Client: The target is an S1 motif domain-containing protein from Spirosomataceae, possibly just one domain of it: MTWQEAKKEYVIGQKIEGKVIYKAPFGDFIDLGVNQEFTVLIQIVDIFNMTEDNYKNKNYHPLGSIVSGIIIGFREHDKQIIFSQKT

The starting binder is a nanobody, numbered sequentially along its chain: QVQLQESGGGLVQAGGSLRLSCAASGTILSDYYVGWYRQAPGKQREWVAGIFSGGDTDYADFVKGRFTISRDNAKNTVFLQMNSLKPEDTAVYYCNRFRPLPPRELGPWGKGTQVTVSS

A model of the two together, with the target as the first chain:
């Protein structure tokens, strides 16, 4: 799925679900299982029930786990869908 | 080939301000996510702030409202303005670029710049 196709397929407010494929210090990258040529990111500030201890110990969203949330935006320059667990 | 140079650290009294610089060669920082990170002795390196290629910014809760990340594309430089500094901000500060598309990875870490905040 290309970035142009993704912008037609997905909308703000839509629930998405996928697998954690990379854990960055600022958030987790998600695979939607659509052979994506774009990124899907949940930033640390958008993770439900994040505590300082959970963050420091990386005790959240293990690599390979399934996570879900609501699309909150699209970053054109980054070809990136952003989503949140905070409604 | 790609080099990031941190500068602008130093000794400052609590409540003071510093401006850190991350100057790059061999890469165009405006094409990447650029983050600031810090490491105090005996602690893990922690994320402080970041700026996305489109200019959106994000901050760790412990610096929100005190620190501001910015970018000067003409100078190929990212800045961290640190205000209202506290002794707990004492650390070596690093910048790093991040490539979000495969292969996803941070670049190699530089030497960093020491920030010391006295009480």
């Amino acid at each position: 799925m290309t970035w142009q196709e993704a912008k037609k397929e997905y909308v703000i407010g839509q629930k998405i679900e996928g697998k954690v494929i990379y854990k960055a210090p600022f958030g987790d990258f998600i695979d939607l299982g659509v052979n994506q040529e774009f990124t899907v990111l949940i930033q640390i500030v958008d993770i439900f029930n994040m505590t300082e201890d959970n963050y420091k110990n990386k005790n959240y969203h293990p690599l390979g786990s399934i996570v879900s949330g609501i699309i909150i935006g699209f970053r054109e320059h980054d070809k990136q869908i952003i989503f949140s667990q905070k409604t | 080939q790609v080099q990031l140079q941190e500068s602008g650290g130093g000794l400052v009294q609590a409540g003071g301000s510093l401006r850190l610089s991350c100057a790059a060669s061999g890469t165009i920082l405006s094409d990447y996510y650029v983050g600031w990170y810090r490491q105090a002795p005996g602690k893990q390196r922690e994320w402080v702030a970041g700026i996305f290629s489109g200019g959106d910014t994000d901050y760790a809760d412990f610096v929100k409202g005190r620190f501001t990340i910015s970018r000067d594309n003409a100078k190929n430089t990212v800045f961290l303005q640190m205000n209202s500094l506290k002794p707990e901000d004492t650390a070596v500060y690093y910048c790093n670029r991040f490539r979000p598309l495969p292969p996803r990875e941070l670049g190699p870490w530089g030497k960093g710049t020491q920030v010391t905040v006295s009480s």

Consultant: All structures and binding effects here are computed, not measured.

Client: What happens with Y33V, F52N, D58I and L101V together in the binder?

Consultant: Tyr33 in CDR1 rests on target Phe26, and Leu101 in CDR3 on target Phe38 and Thr39. In CDR2, Phe52 lies against the target's Leu41, Gln43, Arg75 and Asp78, while Asp58 hydrogen-bonds to its Gln43 and touches Val45. Predicted binding is much weaker, and the mutant has no reliable placement. Shrinking several hydrophobic side chains may contribute, but no one mutation can be blamed.

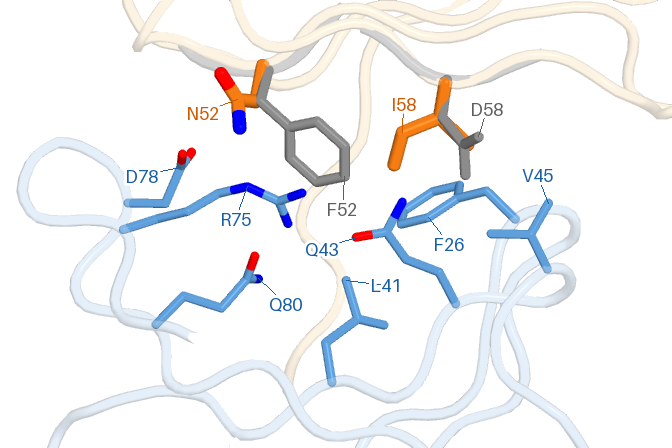
F52N and D58I overlaid on the parent pose near target Leu41, Gln43, Val45 and Arg75, with old side chains gray, new ones orange and target residues blue. Here and below, any dashes link polar atoms that lie close in one sampled model; the text counts only contacts that most of the models share.

Client: And G54R, D58V, F98H and L106T?

Consultant: Besides Asp58, these replace Gly54, which grazes target His77 and Asp78, and two CDR3 residues: Phe98, against target Tyr22, Phe26 and Phe29, and Leu106, against target Pro25. Computed binding goes down sharply, leaving no trustworthy pose. Polar replacements may suit that nonpolar patch poorly, though the effects cannot be separated.

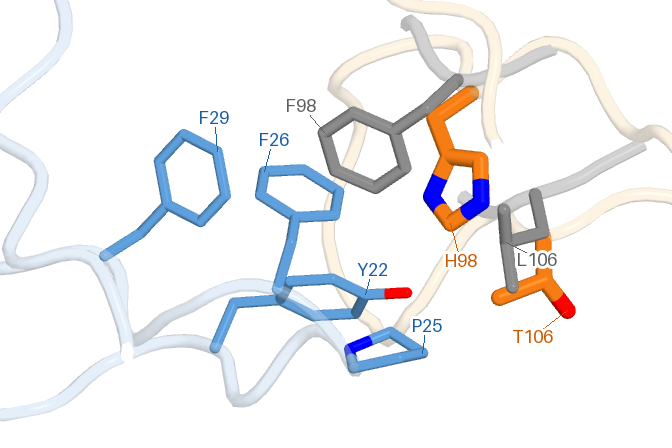
F98H and L106T on the parent pose, with target Tyr22, Pro25, Phe26 and Phe29.

Client: What about F52M alone?

Consultant: This removes the ring lying on target Leu41, Gln43, Arg75 and Asp78. Predicted affinity decreases greatly, and the complex is uncertain. Methionine is hydrophobic too, so the site probably needs the ring's flat, rigid shape.

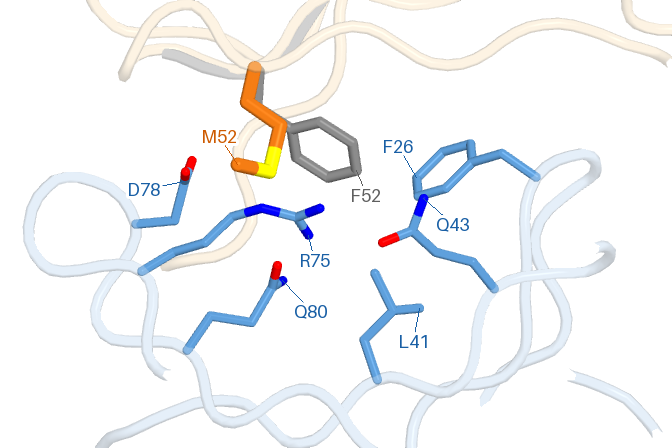
F52M on the parent pose, near target Leu41, Gln43, Arg75 and Asp78.

Client: How does L101A fare?

Consultant: Leu101 covers target Phe38 and Thr39. With alanine, predicted binding is far weaker and no clear pose emerges. A methyl group is presumably too short to reach them.

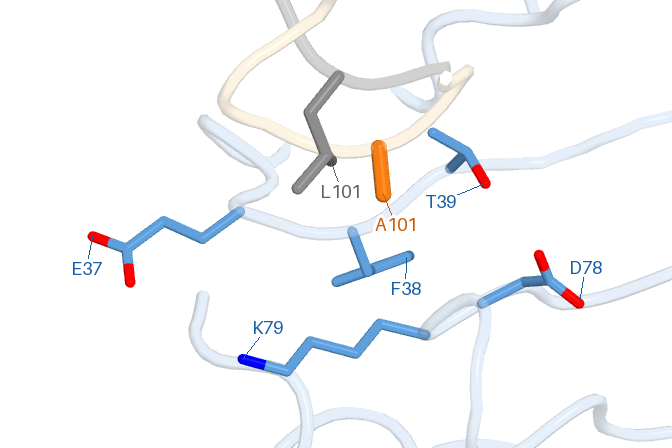
L101A on the parent pose, beside target Glu37, Phe38 and Thr39.

Client: Suppose we combine Y33L, F98I, P100F and L106T?

Consultant: Tyr33 and Phe98 both meet target Phe26, Pro100 brushes target Phe29 and Thr39, and Leu106 sits on target Pro25. There is a large decrease in predicted affinity, without a dependable structure. Losing both rings around the target's Phe26 is one possible cause.

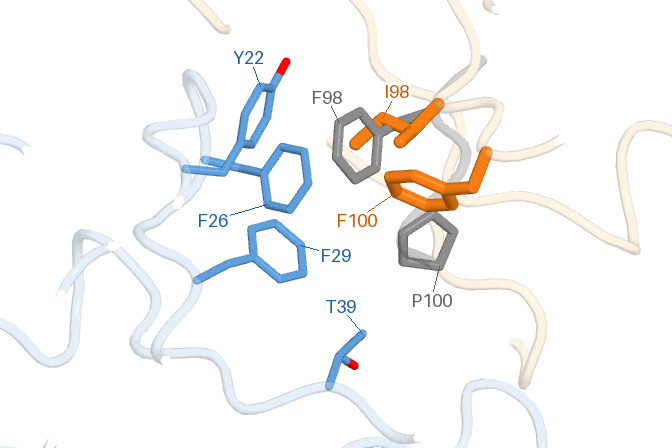
P100F and F98I on the parent pose, with target Tyr22, Phe26, Phe29 and Thr39.

Client: What does S53G do?

Consultant: Ser53 in CDR2 hydrogen-bonds to target Asp78. Predicted binding is stronger, and this mutant becomes the parent sequence. Gly53 makes the bond through its backbone, so the hydroxyl appears dispensable. Glycine may let the loop settle more comfortably against the target.

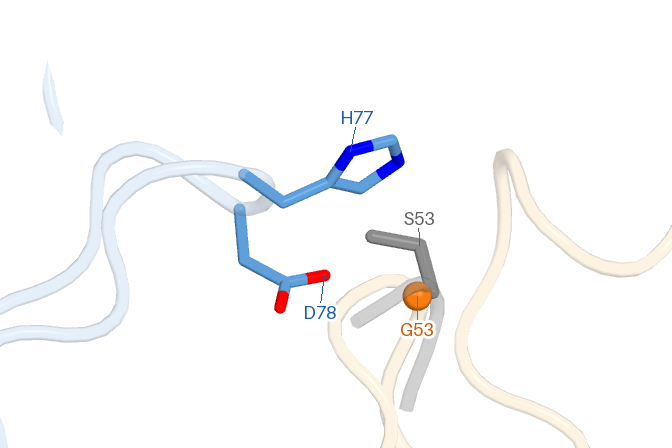
S53G beside target His77 and Asp78.

Client: With Gly53 in place, what about L106Y?

Consultant: Leu106 leans on target Pro25. Computed binding goes down steeply, and the mutant cannot be positioned with confidence. Tyrosine may be too bulky here, but there are no contacts to confirm that.

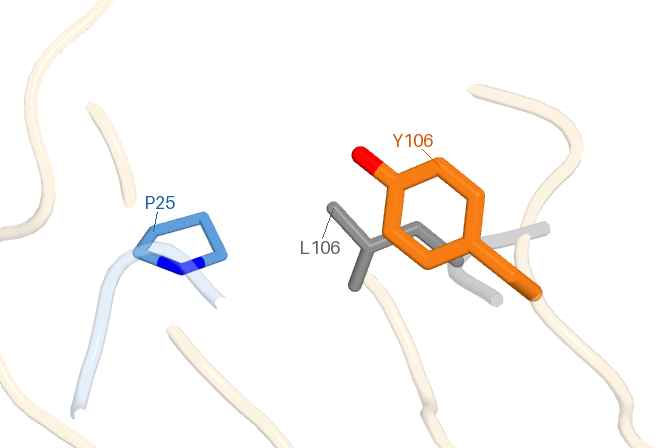
L106Y on the parent pose, next to target Pro25.

Client: And D31E, G53D, Y59W and F98L?

Consultant: Asp31 and Tyr59 only skim target His77 and Val45, respectively. Gly53 bonds to target Asp78, and Phe98 nestles among the target's Tyr22, Phe26 and Phe29. Predicted binding is much weaker, with no credible pose. Repulsion between the new aspartate and target Asp78 could contribute, as could losing the ring at 98.

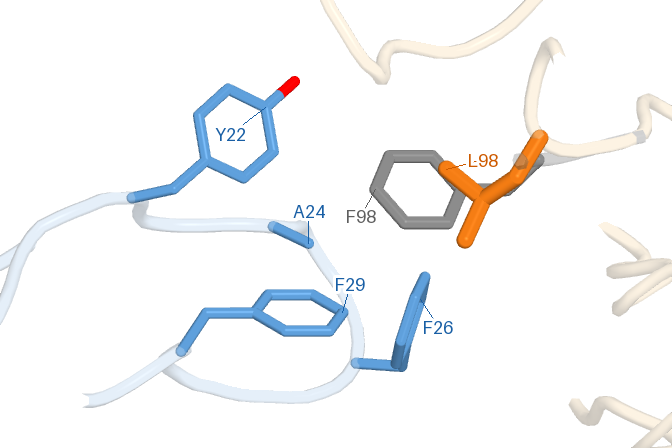
F98L on the parent pose, among target Tyr22, Ala24, Phe26 and Phe29.

Client: How about F52Y, G53R, D56L and F98Y?

Consultant: Both phenylalanines fill the sites already described, Gly53 bonds to target Asp78, and Asp56 in CDR2 forms a salt bridge with target Arg75. Predicted affinity decreases markedly, and the placement is unresolved. Keeping both rings is not enough, though the added hydroxyls, the bulky arginine and the missing charge are all candidates.

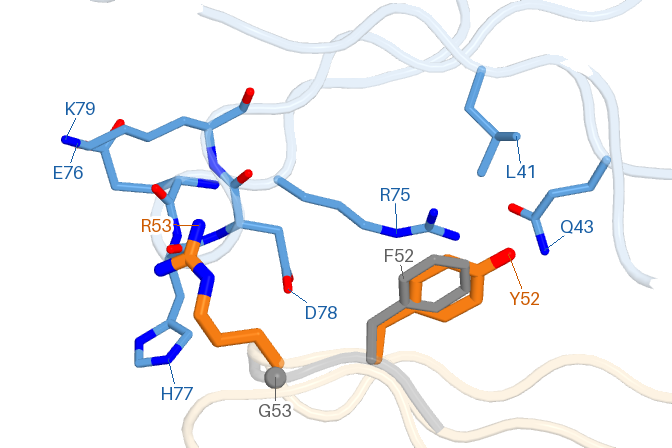
F52Y and G53R on the parent pose, near target Leu41, Gln43, Arg75 and Asp78.

Client: What comes of L29F, G54D, P100L and E105F?

Consultant: Binder Leu29 has no lasting target contact. Gly54 makes a backbone hydrogen bond to target Asp78, Pro100 touches target Phe29, and Glu105 scarcely reaches target Tyr22. Computed binding goes up, so all four mutations join the parent sequence.

Asp54 forms a salt bridge with target Arg75, although it sits near the like-charged Asp78. Leu100 spans target Phe26, Phe29 and Asp78, and Phe105 rests on target Pro25. The binder's new Phe29 still makes no stable contact. Elsewhere in CDR3, Pro103 takes over target Tyr22 and Phe29 from Arg104, and Phe98 also reaches target Ala24. Broader hydrophobic coverage and the new charge pair plausibly help, but the credit belongs to the set.

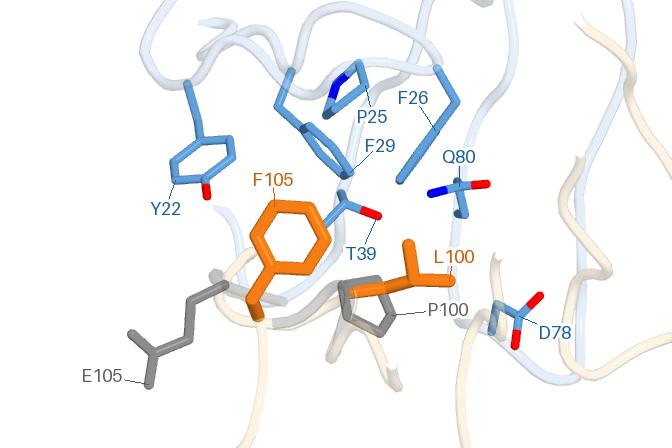
P100L and E105F with target Tyr22, Pro25, Phe26, Phe29 and Asp78.

Client: From that parent, what about G53Q, L101Q, P103M and R104G?

Consultant: Gly53 now just grazes target His77 and Asp78, as Arg104 does target Tyr22. Leu101 covers the target's Glu37, Phe38 and Thr39, and Pro103 its Tyr22 and Phe29. Predicted binding is far weaker, and no convincing complex forms. A polar residue at 101 or a floppier CDR3 might be responsible.

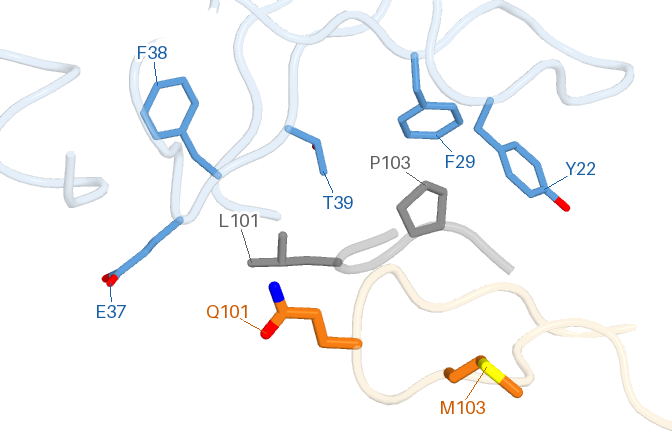
P103M and L101Q on the parent pose, with target Tyr22, Phe29, Glu37, Phe38 and Thr39.

Client: What does Y33L do by itself?

Consultant: Tyr33 presses against target Phe26. Computed binding goes down a long way, with no reliable pose. Leucine probably cannot reproduce the broad contact between two aromatic rings.

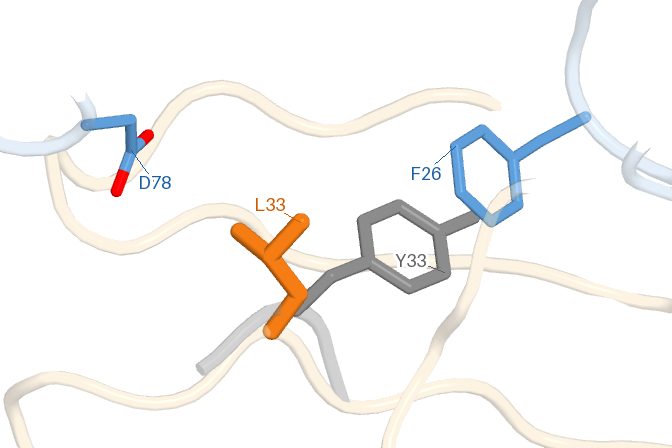
Y33L on the parent pose, near target Phe26 and Asp78.

Client: And P103F?

Consultant: Pro103 tucks against target Tyr22 and Phe29. The mutant shows a large decrease in predicted affinity. Phe103 finds no consistent contact, and Phe98, Leu100 and Phe105 lose target Ala24, Phe26 and Pro25, respectively. Proline likely holds CDR3 in a shape that serves its neighbors too.

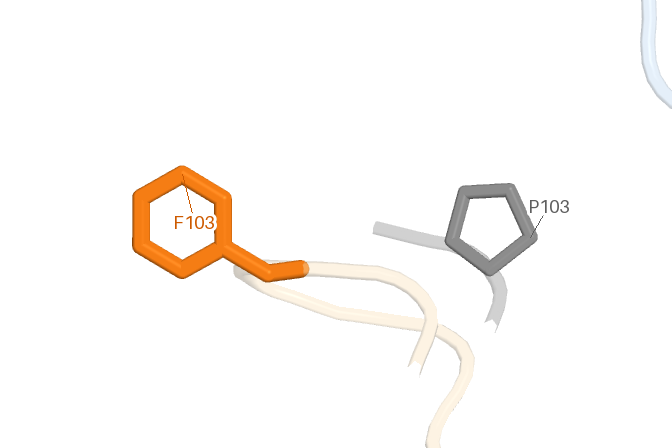
P103F, with the old binder laid onto the new pose and no target residue near enough to draw.

Client: How does F52V compare?

Consultant: Phe52 in this parent lies on target Leu41, Gln43 and Arg75. Predicted binding is much weaker, and the pose is uncertain. Like methionine, valine lacks the flat face that this site seems to need.

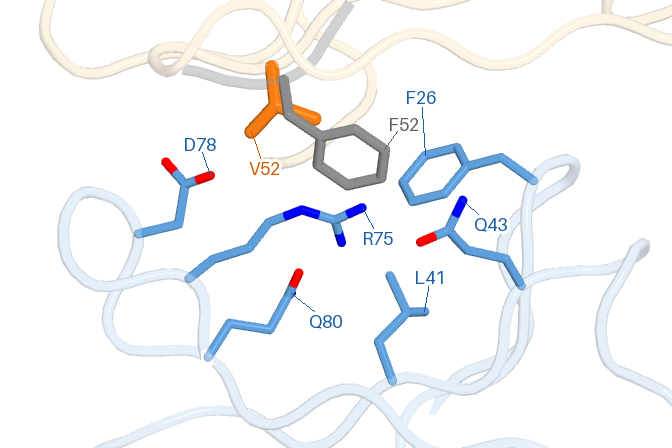
F52V on the parent pose, near target Leu41, Gln43 and Arg75.

Client: What if Y33V, F52Y, D56F and L101K come together?

Consultant: Those positions meet the target at Phe26, the Leu41 site, Arg75 and the Glu37 to Thr39 stretch, respectively. Predicted affinity decreases sharply, without a trustworthy placement. Three are already known to be sensitive in these predictions, so this says little about any one replacement.

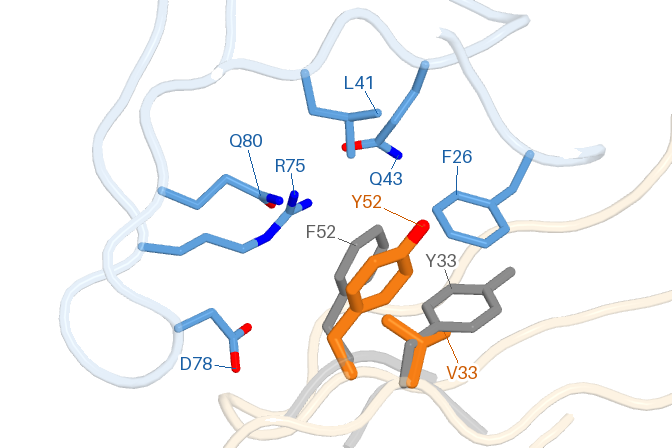
F52Y and Y33V on the parent pose, with target Phe26, Leu41, Gln43 and Arg75.

Client: And G53S, D56Y, P103L and F105E?

Consultant: Gly53 is lightly in touch with target His77 and Asp78, and Asp56 pairs with target Arg75. Pro103 meets the target's Tyr22 and Phe29, and Phe105 its Pro25. Computed binding goes down substantially.

Ser53 hydrogen-bonds to target His77 and Asp78, Tyr56 lies on target Gln43 and Arg75, and Leu103 keeps the proline's partners. However, the salt bridge at 56 is gone and Glu105 leaves target Pro25. Leu100 and Leu101 lose target Phe26 and Thr39, respectively, and binder Ser30 loses a backbone hydrogen bond to target His77. These losses apparently outweigh the new bonds.

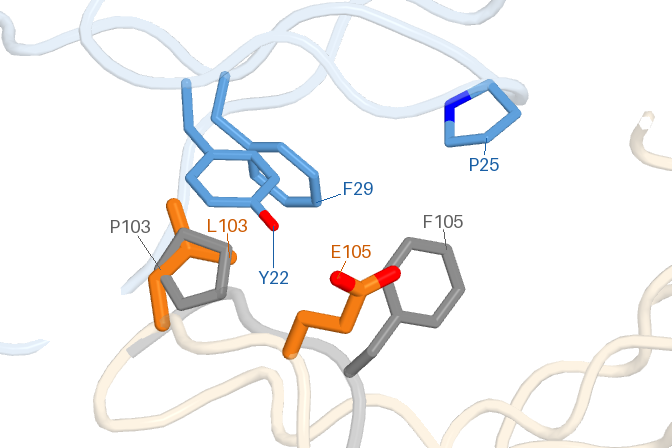
P103L and F105E near target Tyr22, Pro25 and Phe29.

Client: What about D56Y on its own?

Consultant: Asp56 supplies a salt bridge to target Arg75. Predicted binding is weaker, though by less than in the combination. Tyr56 still touches that arginine, but without a charge, and Ser30 again loses its bond to target His77. Ring contact seems a poor substitute for the ion pair.

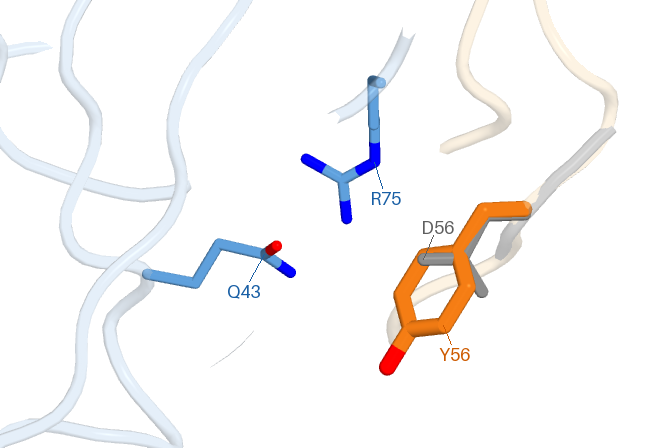
D56Y beside target Gln43 and Arg75.

Client: Which design comes out best overall?

Consultant: The one carrying L29F, S53G, G54D, P100L and E105F. Its predicted binding is much stronger than at the start, and its modelled interface is confident: QVQLQESGGGLVQAGGSLRLSCAASGTIFSDYYVGWYRQAPGKQREWVAGIFGDGDTDYADFVKGRFTISRDNAKNTVFLQMNSLKPEDTAVYYCNRFRLLPPRFLGPWGKGTQVTVSS

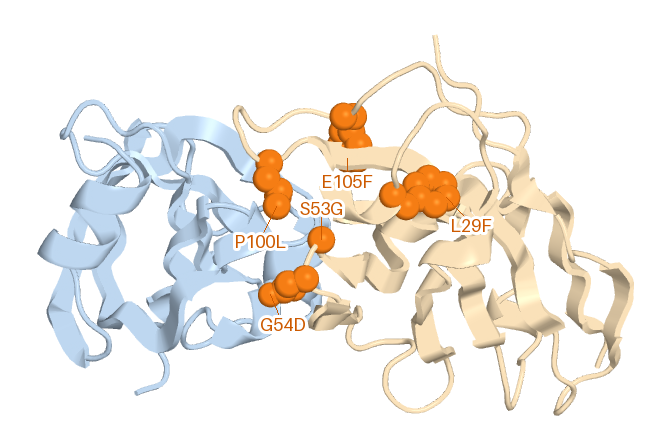
The whole final complex, with the target pale blue, the binder pale orange and side chains that differ from the start as orange spheres.

Client: So what does this target want from a binder?

Consultant: The predictions favor hydrophobic coverage of its Tyr22, Pro25, Phe26 and Phe29. The binder provides this through Tyr33, Phe98, Leu100, Pro103 and Phe105, along with framework residues Tyr37 and Trp47, which are never varied. Single mutations support an aromatic ring at 33, proline at 103 and leucine at 101, which reaches target Glu37 to Thr39. The case for 98, 100 and 105 rests on contacts and combined mutations.

Around target Arg75, the predictions favor phenylalanine at binder position 52, a flexible glycine at 53 and a negative charge at 56. Asp54 adds another salt bridge, and Asp58 bonds to target Gln43, though neither is tested alone.

They argue against aliphatic replacements at 33 or 52, trimming 101 to alanine, large rings at 103 or 106, and trading the charge at 56 for a ring.